Fitting a helical minibinder to a sheet of curlin

A flat β-sheet offers a binder no deep pocket to fill. On this face of curlin, from the Sinorhizobium/Ensifer group, glycines and alanines lie beside protruding phenylalanines and isoleucines, so the problem is to cover an uneven, largely nonpolar surface with side chains carried on fairly rigid helices.

The target sequence is: MLKALAISALLAFSTVSSAYAGNNVSVTSQSGFGNMSATGQSGWGNFSGTGQVGKGNQSVSVQKGTGNISGTAQFGKHHKSITLQKGKYNASGTFQFGWGNKSLTHQDGEGNLSITVQD

The starting minibinder, 93 residues long, is: NPFLEGFQVILLLMEALIAQVERSTGRESPELERILREYRQLVAEYARLVERGEADDAAEREAERRMPALAAQLYEAAEKAKREGDERARRHN

Here is the predicted structure of the unmutated complex.
Amino acid sequence: MLKALAISALLAFSTVSSAYAGNNVSVTSQSGFGNMSATGQSGWGNFSGTGQVGKGNQSVSVQKGTGNISGTAQFGKHHKSITLQKGKYNASGTFQFGWGNKSLTHQDGEGNLSITVQD
Amino acid sequence: NPFLEGFQVILLLMEALIAQVERSTGRESPELERILREYRQLVAEYARLVERGEADDAAEREAERRMPALAAQLYEAAEKAKREGDERARRHN
């Protein structure tokens, strides 16, 4: 039951330092119909997790920098989430339930924390 | 089971968020750890229903009903931990 997610998590934690500083990890799970997810990562040590369950959910996450953590959880229909992180060690979690919730999170700096819950 | 997979990704997210908060404050937060345990239990309970072929629409709705409250508790506990950590840093200096 957990094999597919565990395999994805294992692959996501398989990081290698390189001269190009590209040790980024992205984990995405989409269940249902018409869900869309886009993730862009630039820098080193960034982590992104996206879970969409339902219909017509949209998620965009962009991380630029070092050690940023982004996560989006959408349950239901027609949620839209945009997360933009620039800098170091910023953390963002977005949790959307119900129908039609929209969220925009923008973090620029170091050590910022954002948690959004919409129901 | 697609619903279970979504819960599992969110569990990974909660683990990562809580670890980052505790790393930034330098302390474990018992409240954040409790919330993580409760979410793990929710996922485990639902996983058992899926294994038994007993995960129906009512089970899905019950699990989904419990999620917003846990997410709100996460928000409150994380904000409190950060605020308290920031205060300690200011008083120390």

All structures and outcomes here are computed predictions, and none has been confirmed by experiment.

The binder's first helix crosses the sheet from the target's Ser31 to its Leu113, while the third helix covers the target's Phe75, Phe95, Phe97 and Ile115. Each trial alters the running best binder and is compared with it, and only changes that improve the prediction are carried forward.

Trial 1 changes alanine 72 to phenylalanine and alanine 78 to tryptophan, giving a poorer predicted binder. Both alanines sit in the third helix, the first grazing the target's Val117 and the second its Leu113 and Ile115. The variant cannot be placed reliably on the target. Crowding is a plausible cause, but neither ring can be singled out.

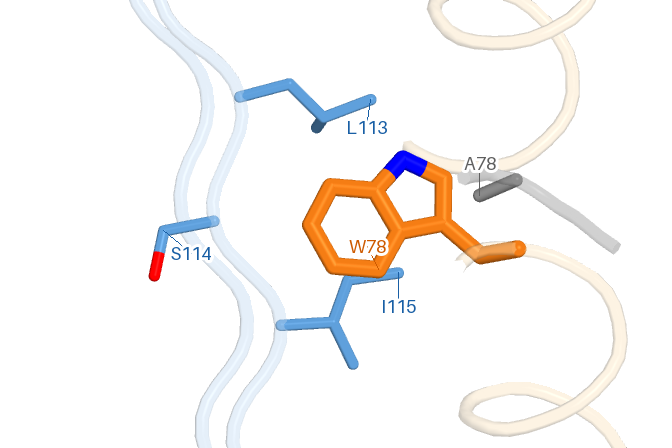
Alanine 78 to tryptophan, with the old side chain in gray, the new one in orange, and target Leu113, Ser114 and Ile115 in blue. The close-ups each come from a single predicted structure, whose polar contacts are dashed; the discussion ignores those that don't recur across predictions.

Trial 2, proline 68 to isoleucine, leaves the modelled interaction about the same. This third-helix proline rests against the target's Phe97 and Asp119. Isoleucine keeps only the Phe97 contact, which apparently suits either nonpolar side chain.

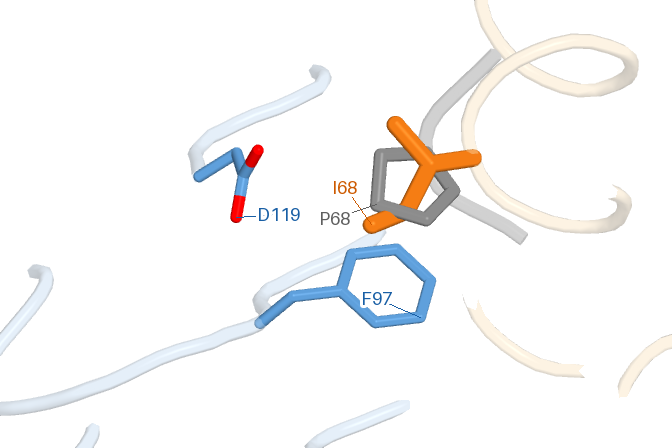
Proline 68 to isoleucine, beside target Phe97 and Asp119.

Trial 3 changes tyrosine 75 to lysine, and the result is a far better predicted binder that becomes the running best. From the third helix, tyrosine lies against the target's Ile115. Lysine keeps that contact, adds the target's Val117 and donates a hydrogen bond to the Ile115 backbone. The binder's Lys82 also gains target Leu113, while its Leu74 leaves Ile115. A slender, flexible chain probably fits along this strand more easily than a rigid ring.

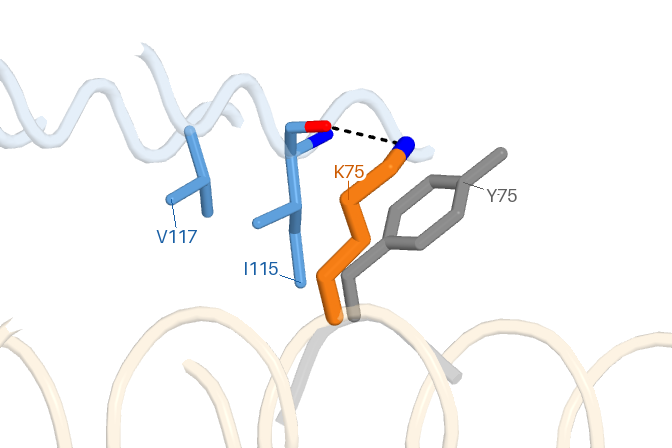
Tyrosine 75 to lysine, beside target Ile115 and Val117.

In trial 4, leucine 74 to phenylalanine makes little predicted difference. The side chain trades the target's Phe95 for its Ile115, and the binder's Lys75 loses its hydrogen bond. That bond alone is therefore unlikely to explain the lysine's advantage.

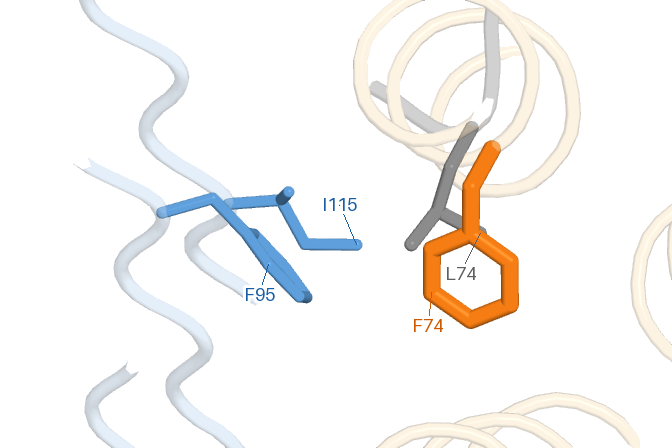
Leucine 74 to phenylalanine, with target Phe95 and Ile115.

Trial 5 changes glutamine 20 to glutamate, and predicted binding holds steady. Both residues reach from the first helix to the target's Ile69. Glutamate lacks the amide donor and loses the hydrogen bond to the backbone of target Tyr89, at no evident cost.

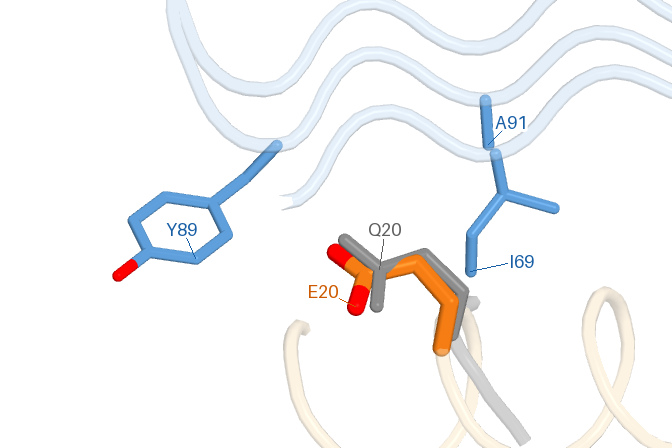
Glutamine 20 to glutamate, near target Ile69, Tyr89 and Ala91.

Trial 6, leucine 13 to isoleucine, is predicted to stabilize the complex and is kept. In the middle of the first helix, leucine touches the target's Gly71 and Phe95, whereas isoleucine touches its Gly49 and Gly71. Glycines leave the sheet's backbone exposed, and a side chain that branches closer to its own helix may sit more snugly on that low patch.

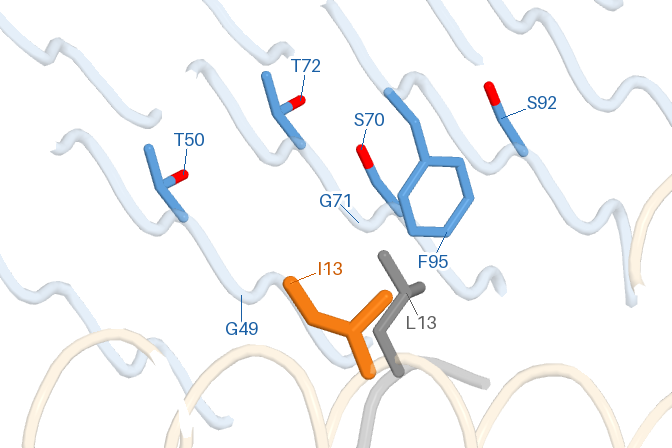
Leucine 13 to isoleucine, among target residues including Gly49, Gly71, Thr72 and Phe95.

Trial 7 changes lysine 75 to alanine, and the modelled interaction gets weaker. Alanine still touches the target's Ile115 but loses both the backbone hydrogen bond and target Val117. This suggests that lysine contributes through its own reach, beyond simply replacing a bulky ring.

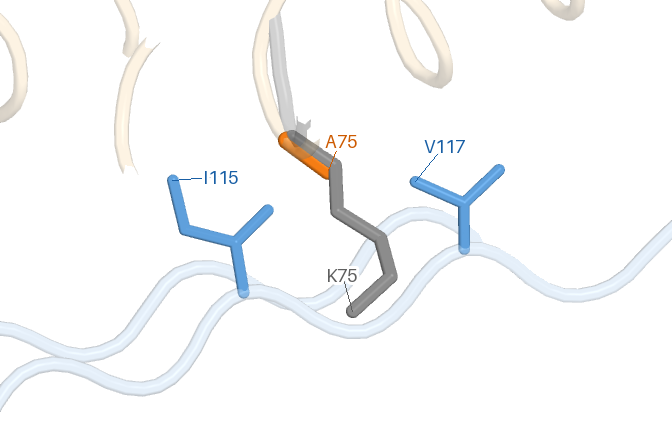
Lysine 75 to alanine, beside target Ile115 and Val117.

Trial 8 combines glutamate 33 to aspartate with alanine 71 to valine, yielding a comparable predicted binder. Position 33, in the second helix, has no lasting contact with the target in either form. In the third helix, alanine meets the target's Phe95, Phe97 and Val117, and valine drops Phe97. Contacts elsewhere are both gained and lost, perhaps cancelling out.

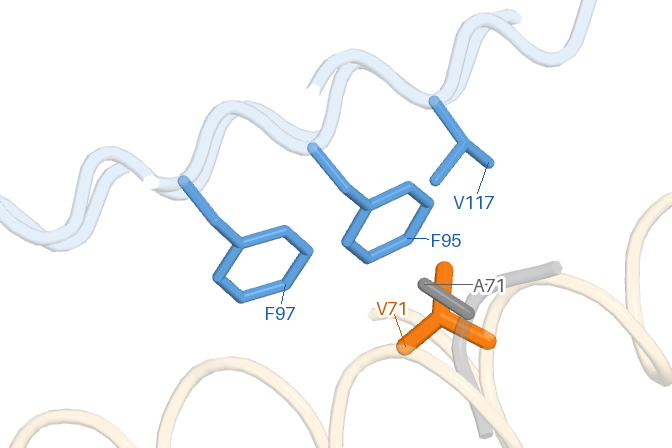
Alanine 71 to valine, with target Phe95, Phe97 and Val117.

Trial 9 changes proline 68 to lysine and alanine 71 to leucine. The modelled interaction gets stronger, and both changes enter the running best. Lysine keeps proline's contact with target Phe97 and forms a salt bridge with target Asp119. Leucine gives up the target's Val117 but lays a larger nonpolar surface against its Phe95 and Phe97. Among other shifts, the binder's Glu5 gains a hydrogen bond to target Ser31. Either change could help, and this trial does not separate them.

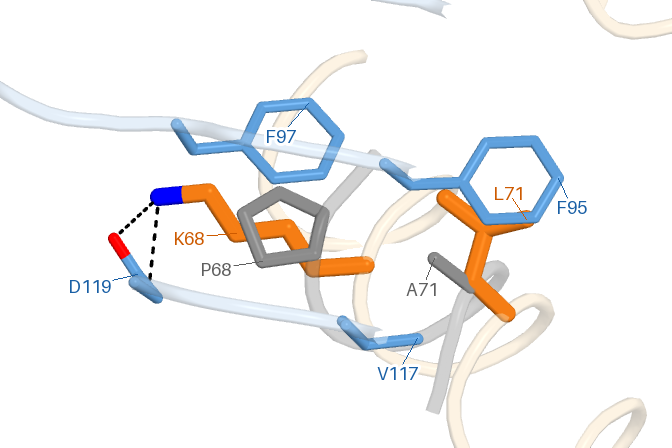
Proline 68 to lysine and alanine 71 to leucine, with target Phe95, Phe97, Val117 and Asp119.

In trial 10, glutamine 8 to glycine and methionine 67 to leucine leave predicted stability much as it is. Position 8 only brushes the target's helix, at Ala4 before and Ser8 after. Methionine spans the target's Phe75 and Phe97, while the shorter leucine reaches only Phe97. New contacts from the binder's Leu12 and Glu64 may compensate.

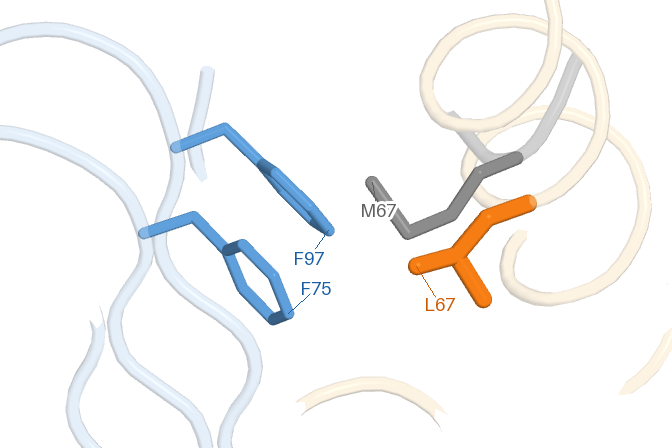
Methionine 67 to leucine, beside target Phe75 and Phe97.

Trial 11, glutamate 64 to arginine, is predicted to be about neutral. Glutamate skims the target's Phe97 and arginine skims its Phe75. Neither forms a salt bridge with the target, which may be why this third-helix position tolerates a charge reversal.

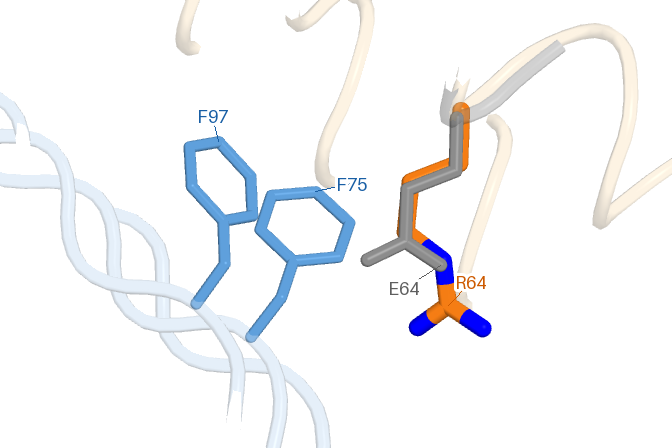
Glutamate 64 to arginine, near target Phe75 and Phe97.

Trial 12 changes leucine 71 to tyrosine, which is predicted to destabilize the complex. Tyrosine still meets the target's Phe95 and Phe97, but the binder's Met67, one helical turn away, loses both target Phe75 and Phe97. Although other neighbors gain contacts, the larger ring may lift that part of the helix.

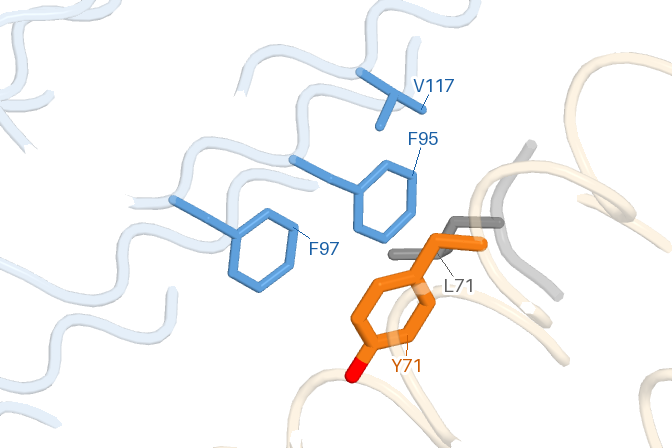
Leucine 71 to tyrosine, with target Phe95, Phe97 and Val117.

Trial 13, leucine 71 to phenylalanine, produces a poorer predicted binder. The ring keeps both of leucine's partners and adds target Val117, yet the binder's Val9, Ile10 and Ile13 each lose a contact. Since phenylalanine has no hydroxyl, ring bulk is the likelier problem for both aromatic variants. Touching more target residues does not guarantee a better fit.

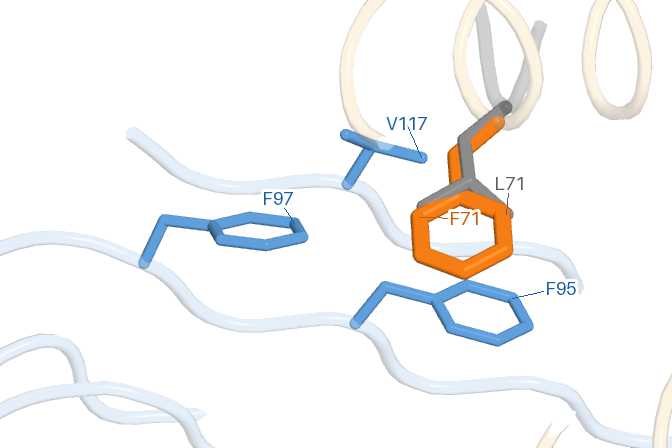
Leucine 71 to phenylalanine, with target Phe95, Phe97 and Val117.

Trial 14 changes proline 2 to glutamine, and the modelled interaction hardly moves. Both residues touch the target's Ser31 from the tip of the first helix, where the polar margin of the site seems to accept either.

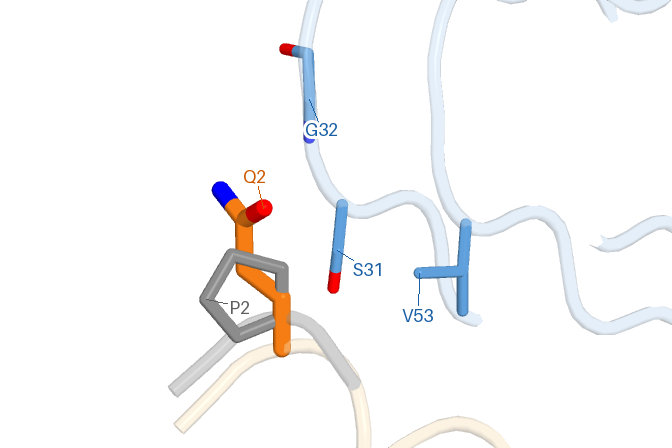
Proline 2 to glutamine, near target Ser31, Gly32 and Val53.

Trial 15 pairs phenylalanine 7 to leucine with lysine 82 to glutamine, for no clear change in predicted binding. In the first helix, leucine only grazes the target's Phe75, against which phenylalanine rests. In the third, glutamine keeps lysine's contact with target Leu113 but loses its hydrogen bond to the backbone of target Gly111. Neither the ring contact nor the bond appears essential.

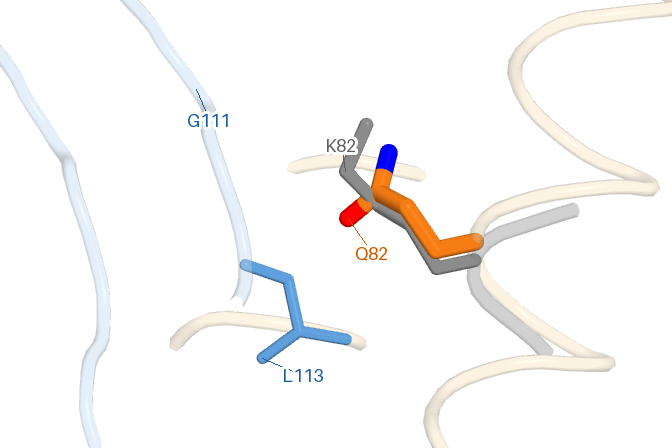
Lysine 82 to glutamine, beside target Gly111 and Leu113.

In trial 16, lysine 68 to isoleucine gives a similar predicted binder. Isoleucine still touches the target's Phe97 and Asp119 but cannot form the salt bridge. Having now matched both proline and lysine here, it points indirectly to the binder's Leu71 as the more useful change in trial 9.

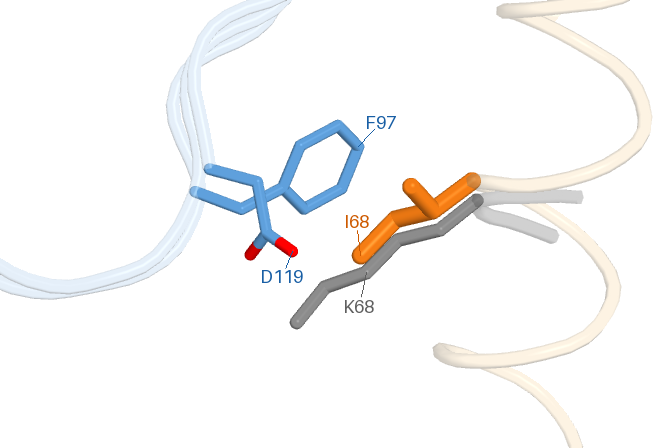
Lysine 68 to isoleucine, beside target Phe97 and Asp119.

Trial 17 changes valine 9 to lysine and leucine 71 to alanine, and together they are predicted to destabilize the complex. Valine, in the first helix, covers the target's Thr50 and Gly51, whereas lysine turns toward its Val27 and Ser29. Alanine retains target Phe95 but loses Phe97, and the binder's Pro2 and Glu5 let go of target Ser31. The cause could be a charge near the flat patch, reduced packing against the rings, or both.

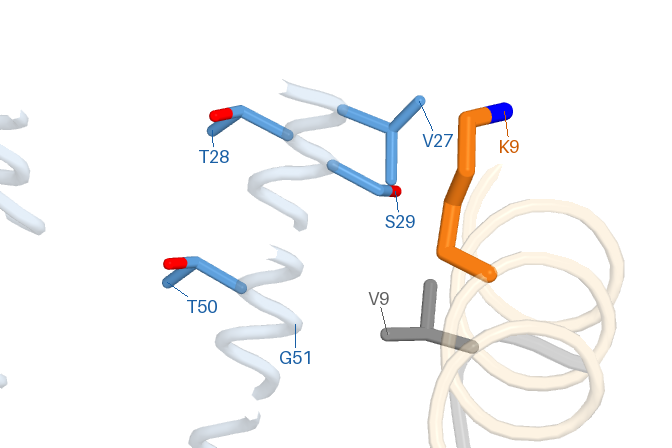
Valine 9 to lysine, among target residues including Val27, Ser29, Thr50 and Gly51.

Trial 18 combines glutamine 20 to glutamate with glutamate 64 to isoleucine, and the modelled interaction stays level. In the running best, glutamine hydrogen-bonds to the backbones of the target's Gly67 and Tyr89 and touches its Ile69, Tyr89 and Ala91. Glutamate keeps only Ile69, and position 64 loses its faint contact with target Phe97. The contacts do not explain why these losses cost so little.

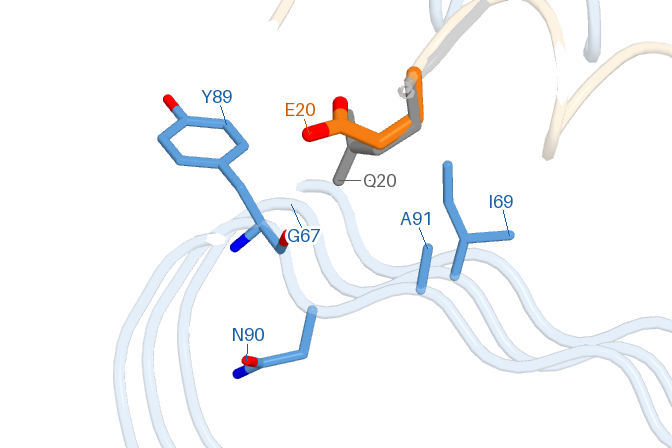
Glutamine 20 to glutamate, near target Gly67, Ile69, Tyr89, Asn90 and Ala91.

Trial 19 changes phenylalanine 7 to methionine and serine 24 to leucine, giving a better predicted binder, so both are kept. Methionine makes only a glancing contact with target Phe75, phenylalanine's partner. Farther along the first helix, serine has no regular partner, but leucine reaches the target's loop at Gly111. The binder's Gln20 also gains a hydrogen bond to the backbone of target Asn90. A longer nonpolar footprint is a plausible reason, although neither change is tested alone.

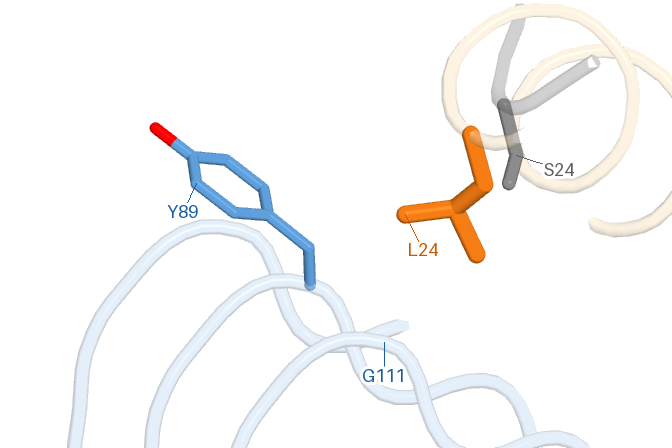
Serine 24 to leucine, near target Tyr89 and Gly111.

The design from trial 19 is the best overall and a far better predicted binder than the start, from which it differs by carrying Met7, Ile13, Leu24, Lys68, Leu71 and Lys75.

Its sequence is: NPFLEGMQVILLIMEALIAQVERLTGRESPELERILREYRQLVAEYARLVERGEADDAAEREAERRMKALLAQLKEAAEKAKREGDERARRHN

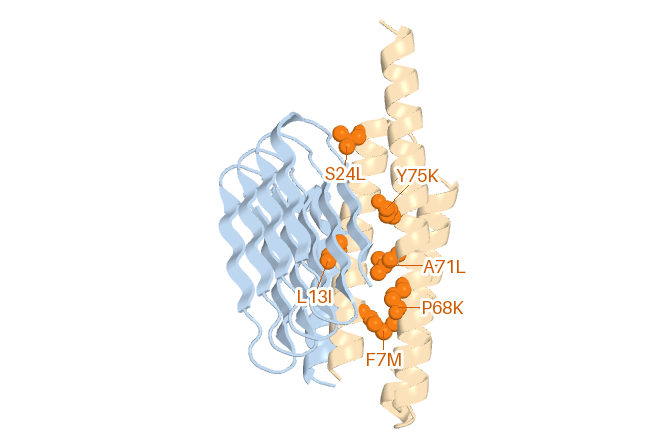
The whole final complex, with the target in pale blue, the binder in pale orange and the side chains that differ from the start as orange spheres.

Against this target, the predictions favor a binder face built mainly from medium-sized aliphatic side chains. On the first helix, Val9, Ile10, Ile13 and Leu17 cover the glycine-rich part of the sheet, with isoleucine preferred to leucine at position 13, and Met7 and Leu24 are favored as a pair. On the third helix, the predictions favor leucine at position 71 against the target's Phe95 and Phe97 and, most strongly, a long, flexible lysine at position 75 along the target's Ile115. Binder positions 2, 20, 64, 68 and 74 tolerate the alternatives tried, even when a hydrogen bond or salt bridge disappears. The choices to avoid in the binder are aromatic rings at 71, tyrosine or alanine at 75, large rings at 72 and 78 together, and lysine at 9 combined with alanine at 71.